The target is a bacterial antibiotic biosynthesis monooxygenase, with this sequence: MSADTNDTGGNKSFIVIVTPRARPDKVDSARHALEAIAEPTRANPDCYEFRIFQDKNDLQSFTLIERWVSLDAVLVHGRRDYMAEYMALKDDIFETPPRGKFFHELSTARSDD

The starting binder is a 123-residue nanobody: QVQLQESGGGLVQAGGSLRLSCAASERIFRNYNIGWFRQAPGREREFLAQILKIGSTPYYAESVKDRTTISRDNAKNTVYLEMNNLNADDTGIYFCAAAEPDNIYLWEGPDYWGQGTQVTVSS

Here is the predicted structure of the unmutated complex.
């Protein structure tokens, strides 16, 4: 479910978008590694959203959309035990280190009328 | 191409404090995350602290967080590491490190390293 942008105070949550690219022979490994961290990450109470996408036309290309309570929460997440195996594998399975960009979500208001 | 210059090392008495500086060009300073590591003789480099460009957000290794402060001085294009209550185990080469903006977990590997500055703690 998307967040209600009218009531959030605009930009309190911290948005991360990651666009990792699997090595050509590691697409299945990349998918499994990303899927393995999904449920533990979503169980983290500081994580509001953690969604993983694979490009329909380029199976090496993935996108993660993440929403966190704060940047600190993202940093702590990176050191959690459930991330350890992923951190150990990432350089072998991805062409470049999977890294994120940080965003403010722009506030928009819509009439229900 | 990234140039980082550490300073402020030297001999420090046990129980004392250190303050290290990491200077960079304005362009590099504005665009990079900065961290500090150290390396004791015969050991691997150890992450100490980082300060991200976004929000000037500090983050510390658990082992040193109670006595360490990292800060950023935008006017001087300099990042400082302050550490108190030093002991002999704090002896080593201290390195400034830099990471591109999207590399926020410097303990997993920064993108660039400084040359290092020696800190020696005597009793």

Numbering runs sequentially along each chain and follows no antibody scheme. The target site combines a helical face (Leu71 to Arg79, with Met83, Ala84, Met87 and Lys90), strand residues (Phe14, Val16 and Gly100 to Phe102) and the loop residues Arg80 and Arg99. The nanobody meets it with its CDR2 and CDR3 loops.

All structures and outcomes here are model predictions, so experiments might show otherwise. Each mutant is made from, and compared with, the working design, meaning the best so far. Replacements are always in the binder.

Problem: In CDR3, Asp102 lies against target Arg99 and forms a salt bridge with it. Does the Asp102Phe mutant have better predicted binding than the working design?

Solution: No, predicted binding declines sharply. The mutant has no reliable pose, plausibly because a neutral ring cannot replace the negative charge that pairs with arginine.

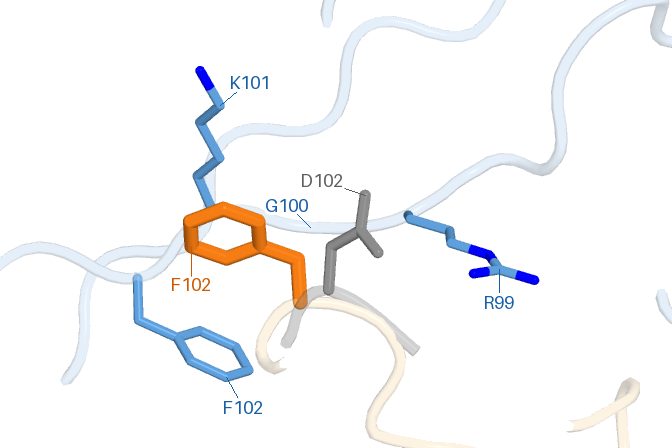
Asp102Phe near target Arg99, Gly100 and Phe102, with the old side chain gray, the new one orange and target residues blue. Throughout, dashed lines are the polar contacts of just the one model drawn; the text follows the consensus of the predictions, so the two can differ.

Problem: Ile104 in CDR3 rests on target Leu75 and Phe102. Is binding impaired by Ile104Phe?

Solution: Yes, it is predicted to be severely impaired. The binder's placement becomes uncertain. Both side chains are hydrophobic, and the contacts do not explain the loss in this design.

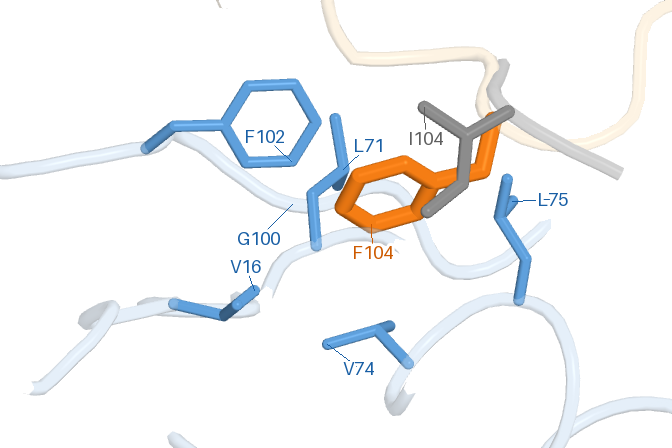
Ile104Phe among target Val16, Val74, Leu75 and Phe102.

Problem: Trp107 in CDR3 covers target Leu75 and Arg79. Judge the Trp107Leu mutant: does binding drop?

Solution: Yes, computed binding drops steeply, and no dependable complex emerges. Leucine is hydrophobic too, but probably too small to cover the helix as tryptophan's broad rings do.

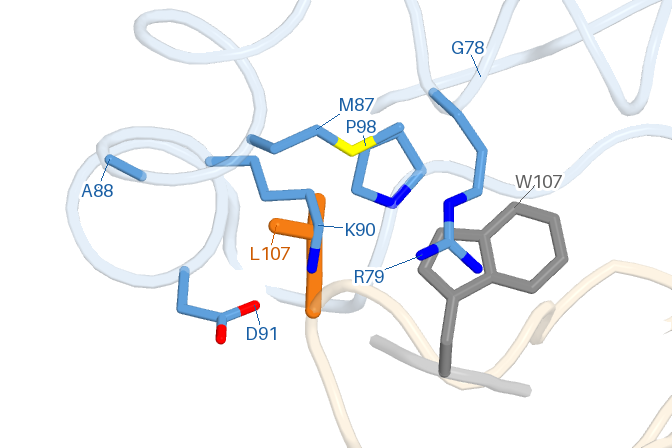
Trp107Leu laid onto the earlier pose, with target Gly78, Arg79 and Met87.

Problem: In CDR3, Asn103 touches target Arg99, while Trp107 meets target Leu75 and Arg79. What is Asn103Asp + Trp107Val likely to do to binding?

Solution: It is predicted to diminish it greatly, leaving the pose unresolved. Losing the large ring is again a plausible cause, though the two replacements cannot be judged separately.

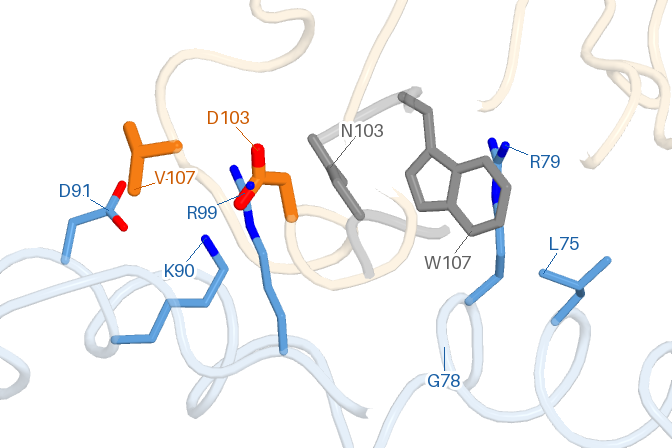
Asn103Asp + Trp107Val overlaid on the earlier pose, with target Leu75, Arg79 and Arg99.

Problem: Binder Asn103 sits against target Arg99, and its neighbour Ile104 against target Leu75 and Phe102. Is Asn103Ile + Ile104His expected to bind more strongly than the working design?

Solution: No, it is modelled as much weaker, with no trustworthy placement. A polar histidine may suit the hydrophobic patch poorly, or the loss of asparagine may be responsible.

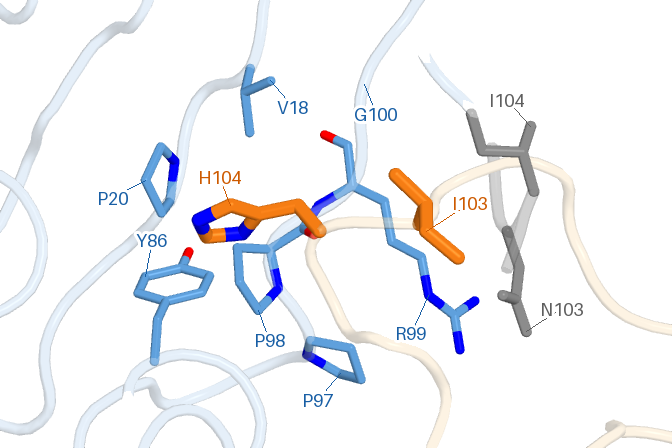
Asn103Ile + Ile104His on the earlier pose, with target Pro98, Arg99 and Gly100.

Problem: Asp111 in CDR3 also forms a salt bridge with target Arg99. Compared with the working design, does Asp111Phe improve binding?

Solution: No, modelled binding declines heavily and the pose is uncertain. Together with Asp102Phe, this suggests that target Arg99 is best held by both acidic partners.

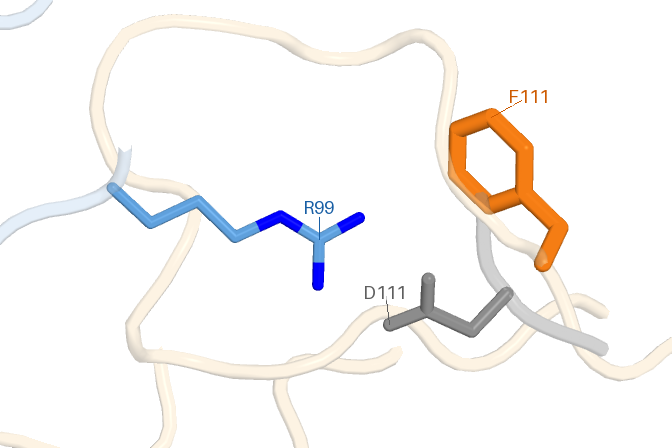
Asp111Phe superimposed on the earlier pose, with target Arg99.

Problem: Thr57 in CDR2 contacts target Leu71 on the helical face. Is binding impaired by Thr57Tyr?

Solution: Not at all; predicted binding is enhanced. Tyr57 keeps target Leu71, reaches Asp72 and Leu75 as well, and hydrogen bonds to Asp72. The longer side chain likely helps by laying a ring across the leucines while offering a polar tip. Thr57Tyr enters the working design.

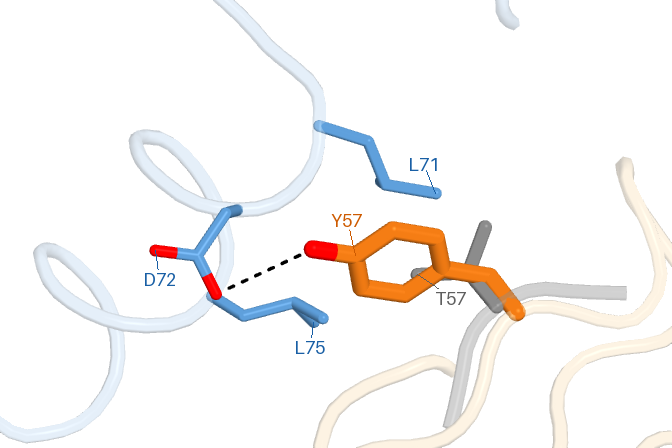
Thr57Tyr beside target Leu71, Asp72 and Leu75.

Problem: Ile54 in CDR2 leans on target Phe14 and Phe102, and Ile104 in CDR3 on target Leu75 and Phe102. Judge Ile54Leu + Ile104Ser: does binding drop?

Solution: Yes, it drops a long way in the prediction, which yields no convincing pose. Small, polar serine probably leaves hydrophobic surface uncovered, although leucine's different branching could also contribute.

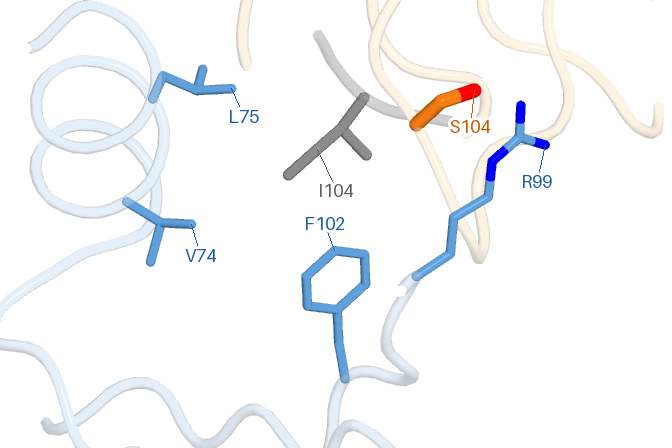
Ile104Ser laid onto the earlier pose, with target Val74, Leu75 and Phe102.

Problem: In the working design, which now carries Tyr57, Ile104 still touches target Leu75 and Phe102. What is Ile104Phe likely to do here?

Solution: It is predicted to enhance binding, and it is carried forward. Phe104 fits against target Val74, Gly100 and Phe102, bridging helix and strand. Binder Asp102 also gains a backbone-to-backbone hydrogen bond with target Gly100, and binder Glu108 a salt bridge with target Lys90. Only Tyr57 distinguishes this mutant from the earlier Ile104Phe, so its added grip may steady a pose that accommodates the ring. A replacement's value can depend on another loop.

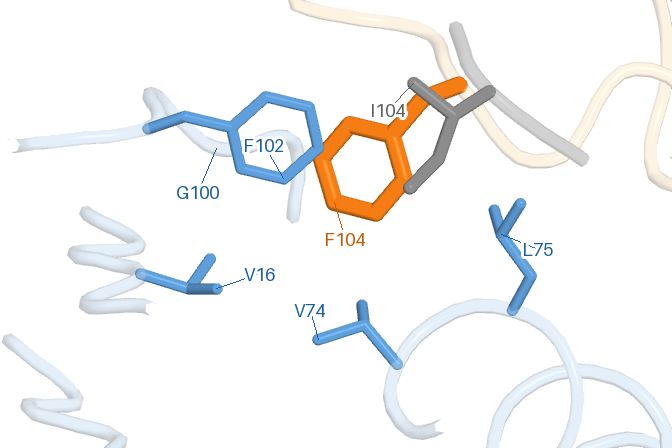
Ile104Phe with target Val16, Val74, Gly100 and Phe102.

Problem: Tyr105 in CDR3 nestles among target Val74, Leu75, Gly78 and Met87, and hydrogen bonds to the Val74 backbone. Is Tyr105Phe predicted to be a stronger binder than the working design?

Solution: No, it is computed to be far weaker. Phenylalanine touches the same residues but lacks the hydroxyl, which points to the lost hydrogen bond as the cause.

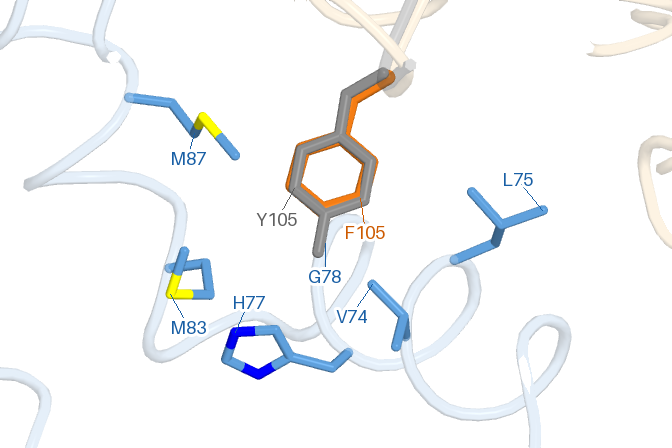
Tyr105Phe among target Val74, Leu75, Gly78 and Met87.

Problem: Asn103 in CDR3 lies alongside target Arg99. Does Asn103Arg improve binding over the working design?

Solution: No, predicted binding declines greatly, and the binder cannot be placed reliably. A long, positive side chain may crowd or repel the target's arginine.

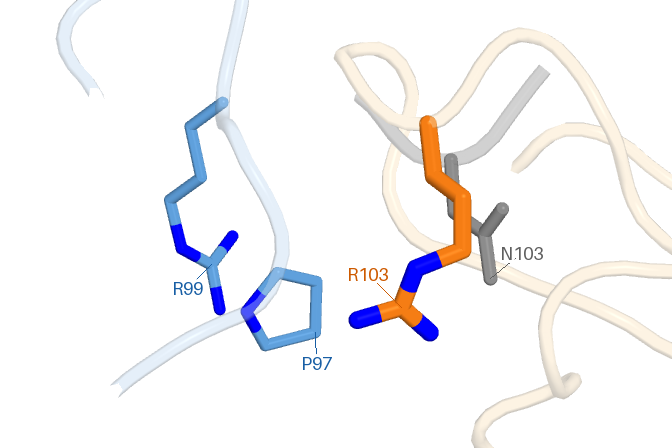
Asn103Arg near target Pro97 and Arg99.

Problem: Gly55 in CDR2 has no consistent target contact. Glu108 in CDR3 touches target Met87 and holds target Lys90 through a salt bridge and a backbone hydrogen bond. Is binding impaired by Gly55Glu + Glu108Tyr?

Solution: Not at all; computed binding is enhanced, and both replacements join the working design. Glu55 only grazes target Phe14 and Leu71. Tyr108 gives up target Lys90 but lies on Ala84 and Met87 and hydrogen bonds to the backbones of Gly78 and Ala84. These contacts may outweigh the lost salt bridge, though this mutant does not separate the two contributions.

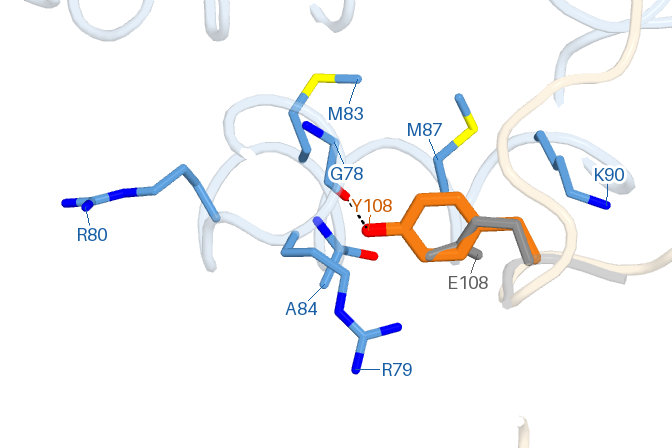
Glu108Tyr with target Gly78, Ala84, Met87 and Lys90.

Problem: Binder Tyr108 now rests on target Ala84 and Met87 and bonds to the Gly78 and Ala84 backbones. Judge Tyr108Arg: does binding drop?

Solution: Yes, modelled binding drops sharply. Arg108 keeps these contacts except the hydrogen bond to target Ala84. That loss may matter, as may trading a rigid ring for a flexible, positive chain near the target's basic residues.

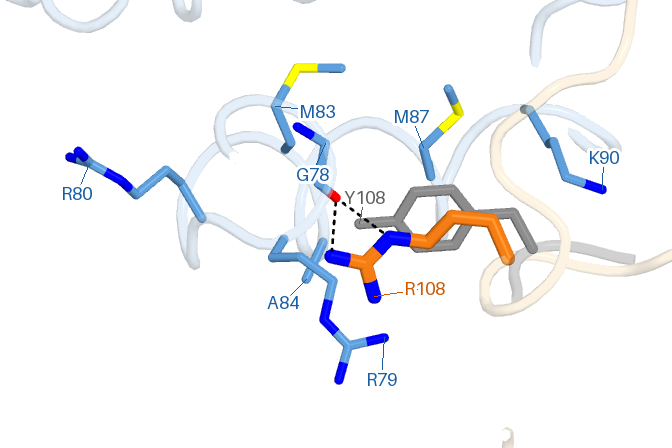
Tyr108Arg with target Gly78, Arg79, Ala84 and Met87.

Problem: Binder Asp102 touches target Arg99 and Gly100, with a salt bridge to the first and a backbone hydrogen bond to the second. Binder Tyr108 engages target Gly78, Ala84 and Met87. What is Asp102Gly + Tyr108Ile likely to do to binding?

Solution: It is expected to diminish it. Gly102 retains only the backbone bond, while Ile108 touches target Met87 and Lys90 without tyrosine's hydrogen bonds. Lost polar contacts at either position could account for the decline.

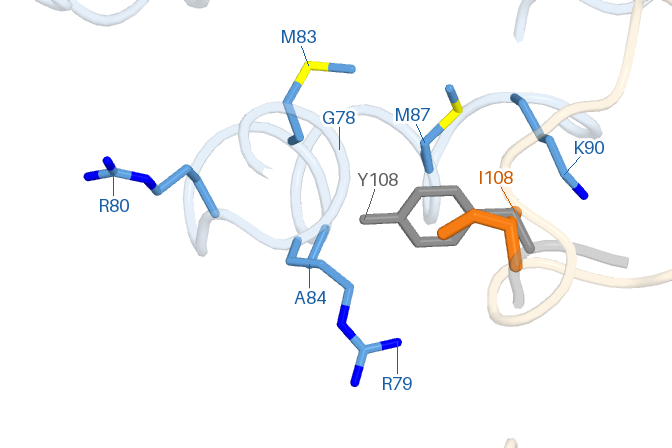
Tyr108Ile with target Gly78, Ala84, Met87 and Lys90.

Problem: Gln50 in CDR2 brushes target Leu75. Tyr105 in CDR3 bonds to the target Val74 backbone and contacts Val74, Leu75, Gly78 and Met87. Is Gln50Lys + Tyr105Asn modelled as a stronger binder than the working design?

Solution: No, it is predicted to be much weaker, with an uncertain pose. Asparagine is probably too short to do tyrosine's job, and the lysine's charge may add to the harm.

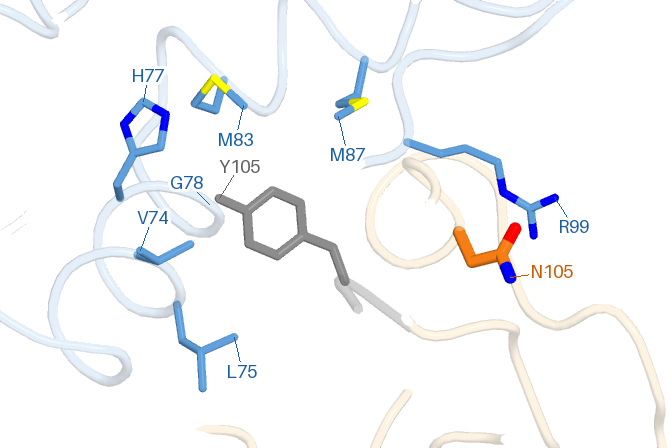
Tyr105Asn overlaid on the earlier pose, with target Val74, Leu75, Gly78 and Met87.

Problem: Pro101 in CDR3 makes only glancing contact with target Gly100. Does Pro101Leu improve binding over the working design?

Solution: No, predicted binding is about on a par. Leucine likewise just skims target Gly100, suggesting that this side chain contributes little to the interface. The working design keeps proline.

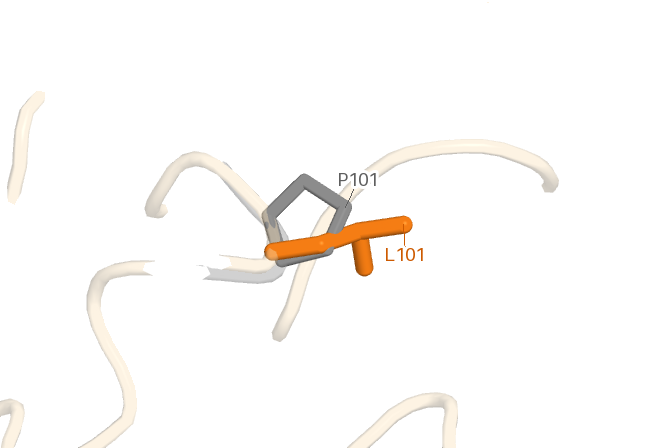
Pro101Leu, with no target residue close enough to be drawn.

Problem: Binder Tyr108 covers target Ala84 and Met87 and hydrogen bonds to the target backbone at Gly78 and Ala84. Is binding impaired by Tyr108Thr?

Solution: Yes, computed binding is badly impaired. Thr108 touches target Met87 and Lys90 and makes a backbone hydrogen bond to Lys90, but it appears too short to reach tyrosine's hydrogen-bond partners.

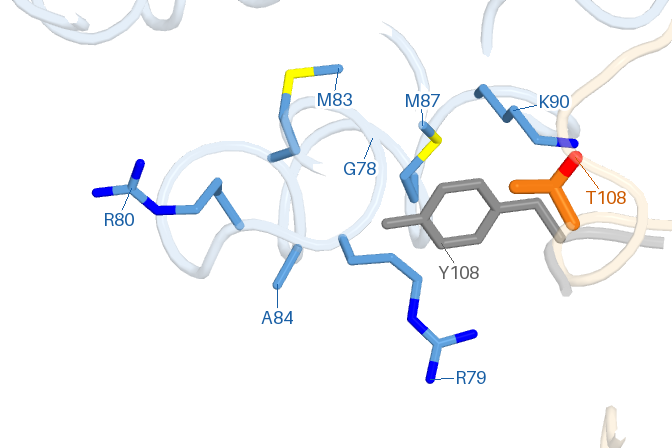
Tyr108Thr with target Gly78, Ala84, Met87 and Lys90.

The best design overall carries Gly55Glu + Thr57Tyr + Ile104Phe + Glu108Tyr. It is predicted to bind far better than the starting nanobody, and its interface is modelled with confidence.

Its sequence is: QVQLQESGGGLVQAGGSLRLSCAASERIFRNYNIGWFRQAPGREREFLAQILKIESYPYYAESVKDRTTISRDNAKNTVYLEMNNLNADDTGIYFCAAAEPDNFYLWYGPDYWGQGTQVTVSS

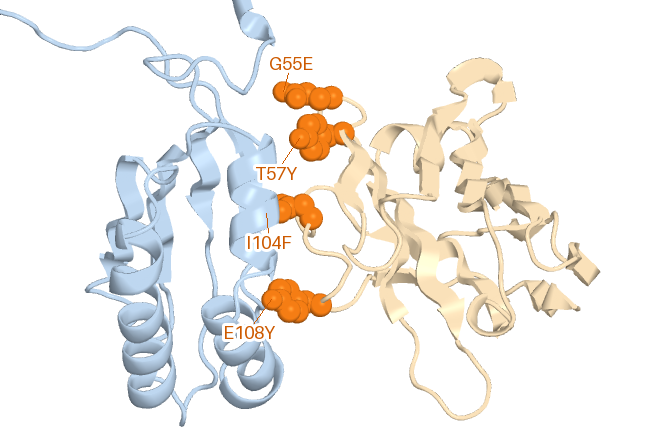
The whole final complex, with the target pale blue, the binder pale orange and the side chains that differ from the start as orange spheres.

For this target, the predictions favor aromatic side chains on the helical face, especially ones that also form hydrogen bonds. Binder Tyr57 bonds to target Asp72, while binder Tyr105, Trp107 and Tyr108 bond to the target backbone at Val74, Gly78 and Ala84. Between helix and strand they favor hydrophobic Phe104, though its benefit appears only with Tyr57 present. Binder Leu52, Ile54 and Tyr59 add further packing, but none is tested alone.

Around target Arg99, the predictions favor acidic side chains at binder positions 102 and 111, with asparagine retained at 103. They disfavor removing those charges, placing arginine at 103 or 108, shrinking Trp107 or Tyr108, and stripping the hydroxyl from Tyr105. Binder position 101 accepts leucine without predicted gain. The favored binder combines broad ring contacts with well-placed hydrogen bonds and keeps both salt bridges to target Arg99.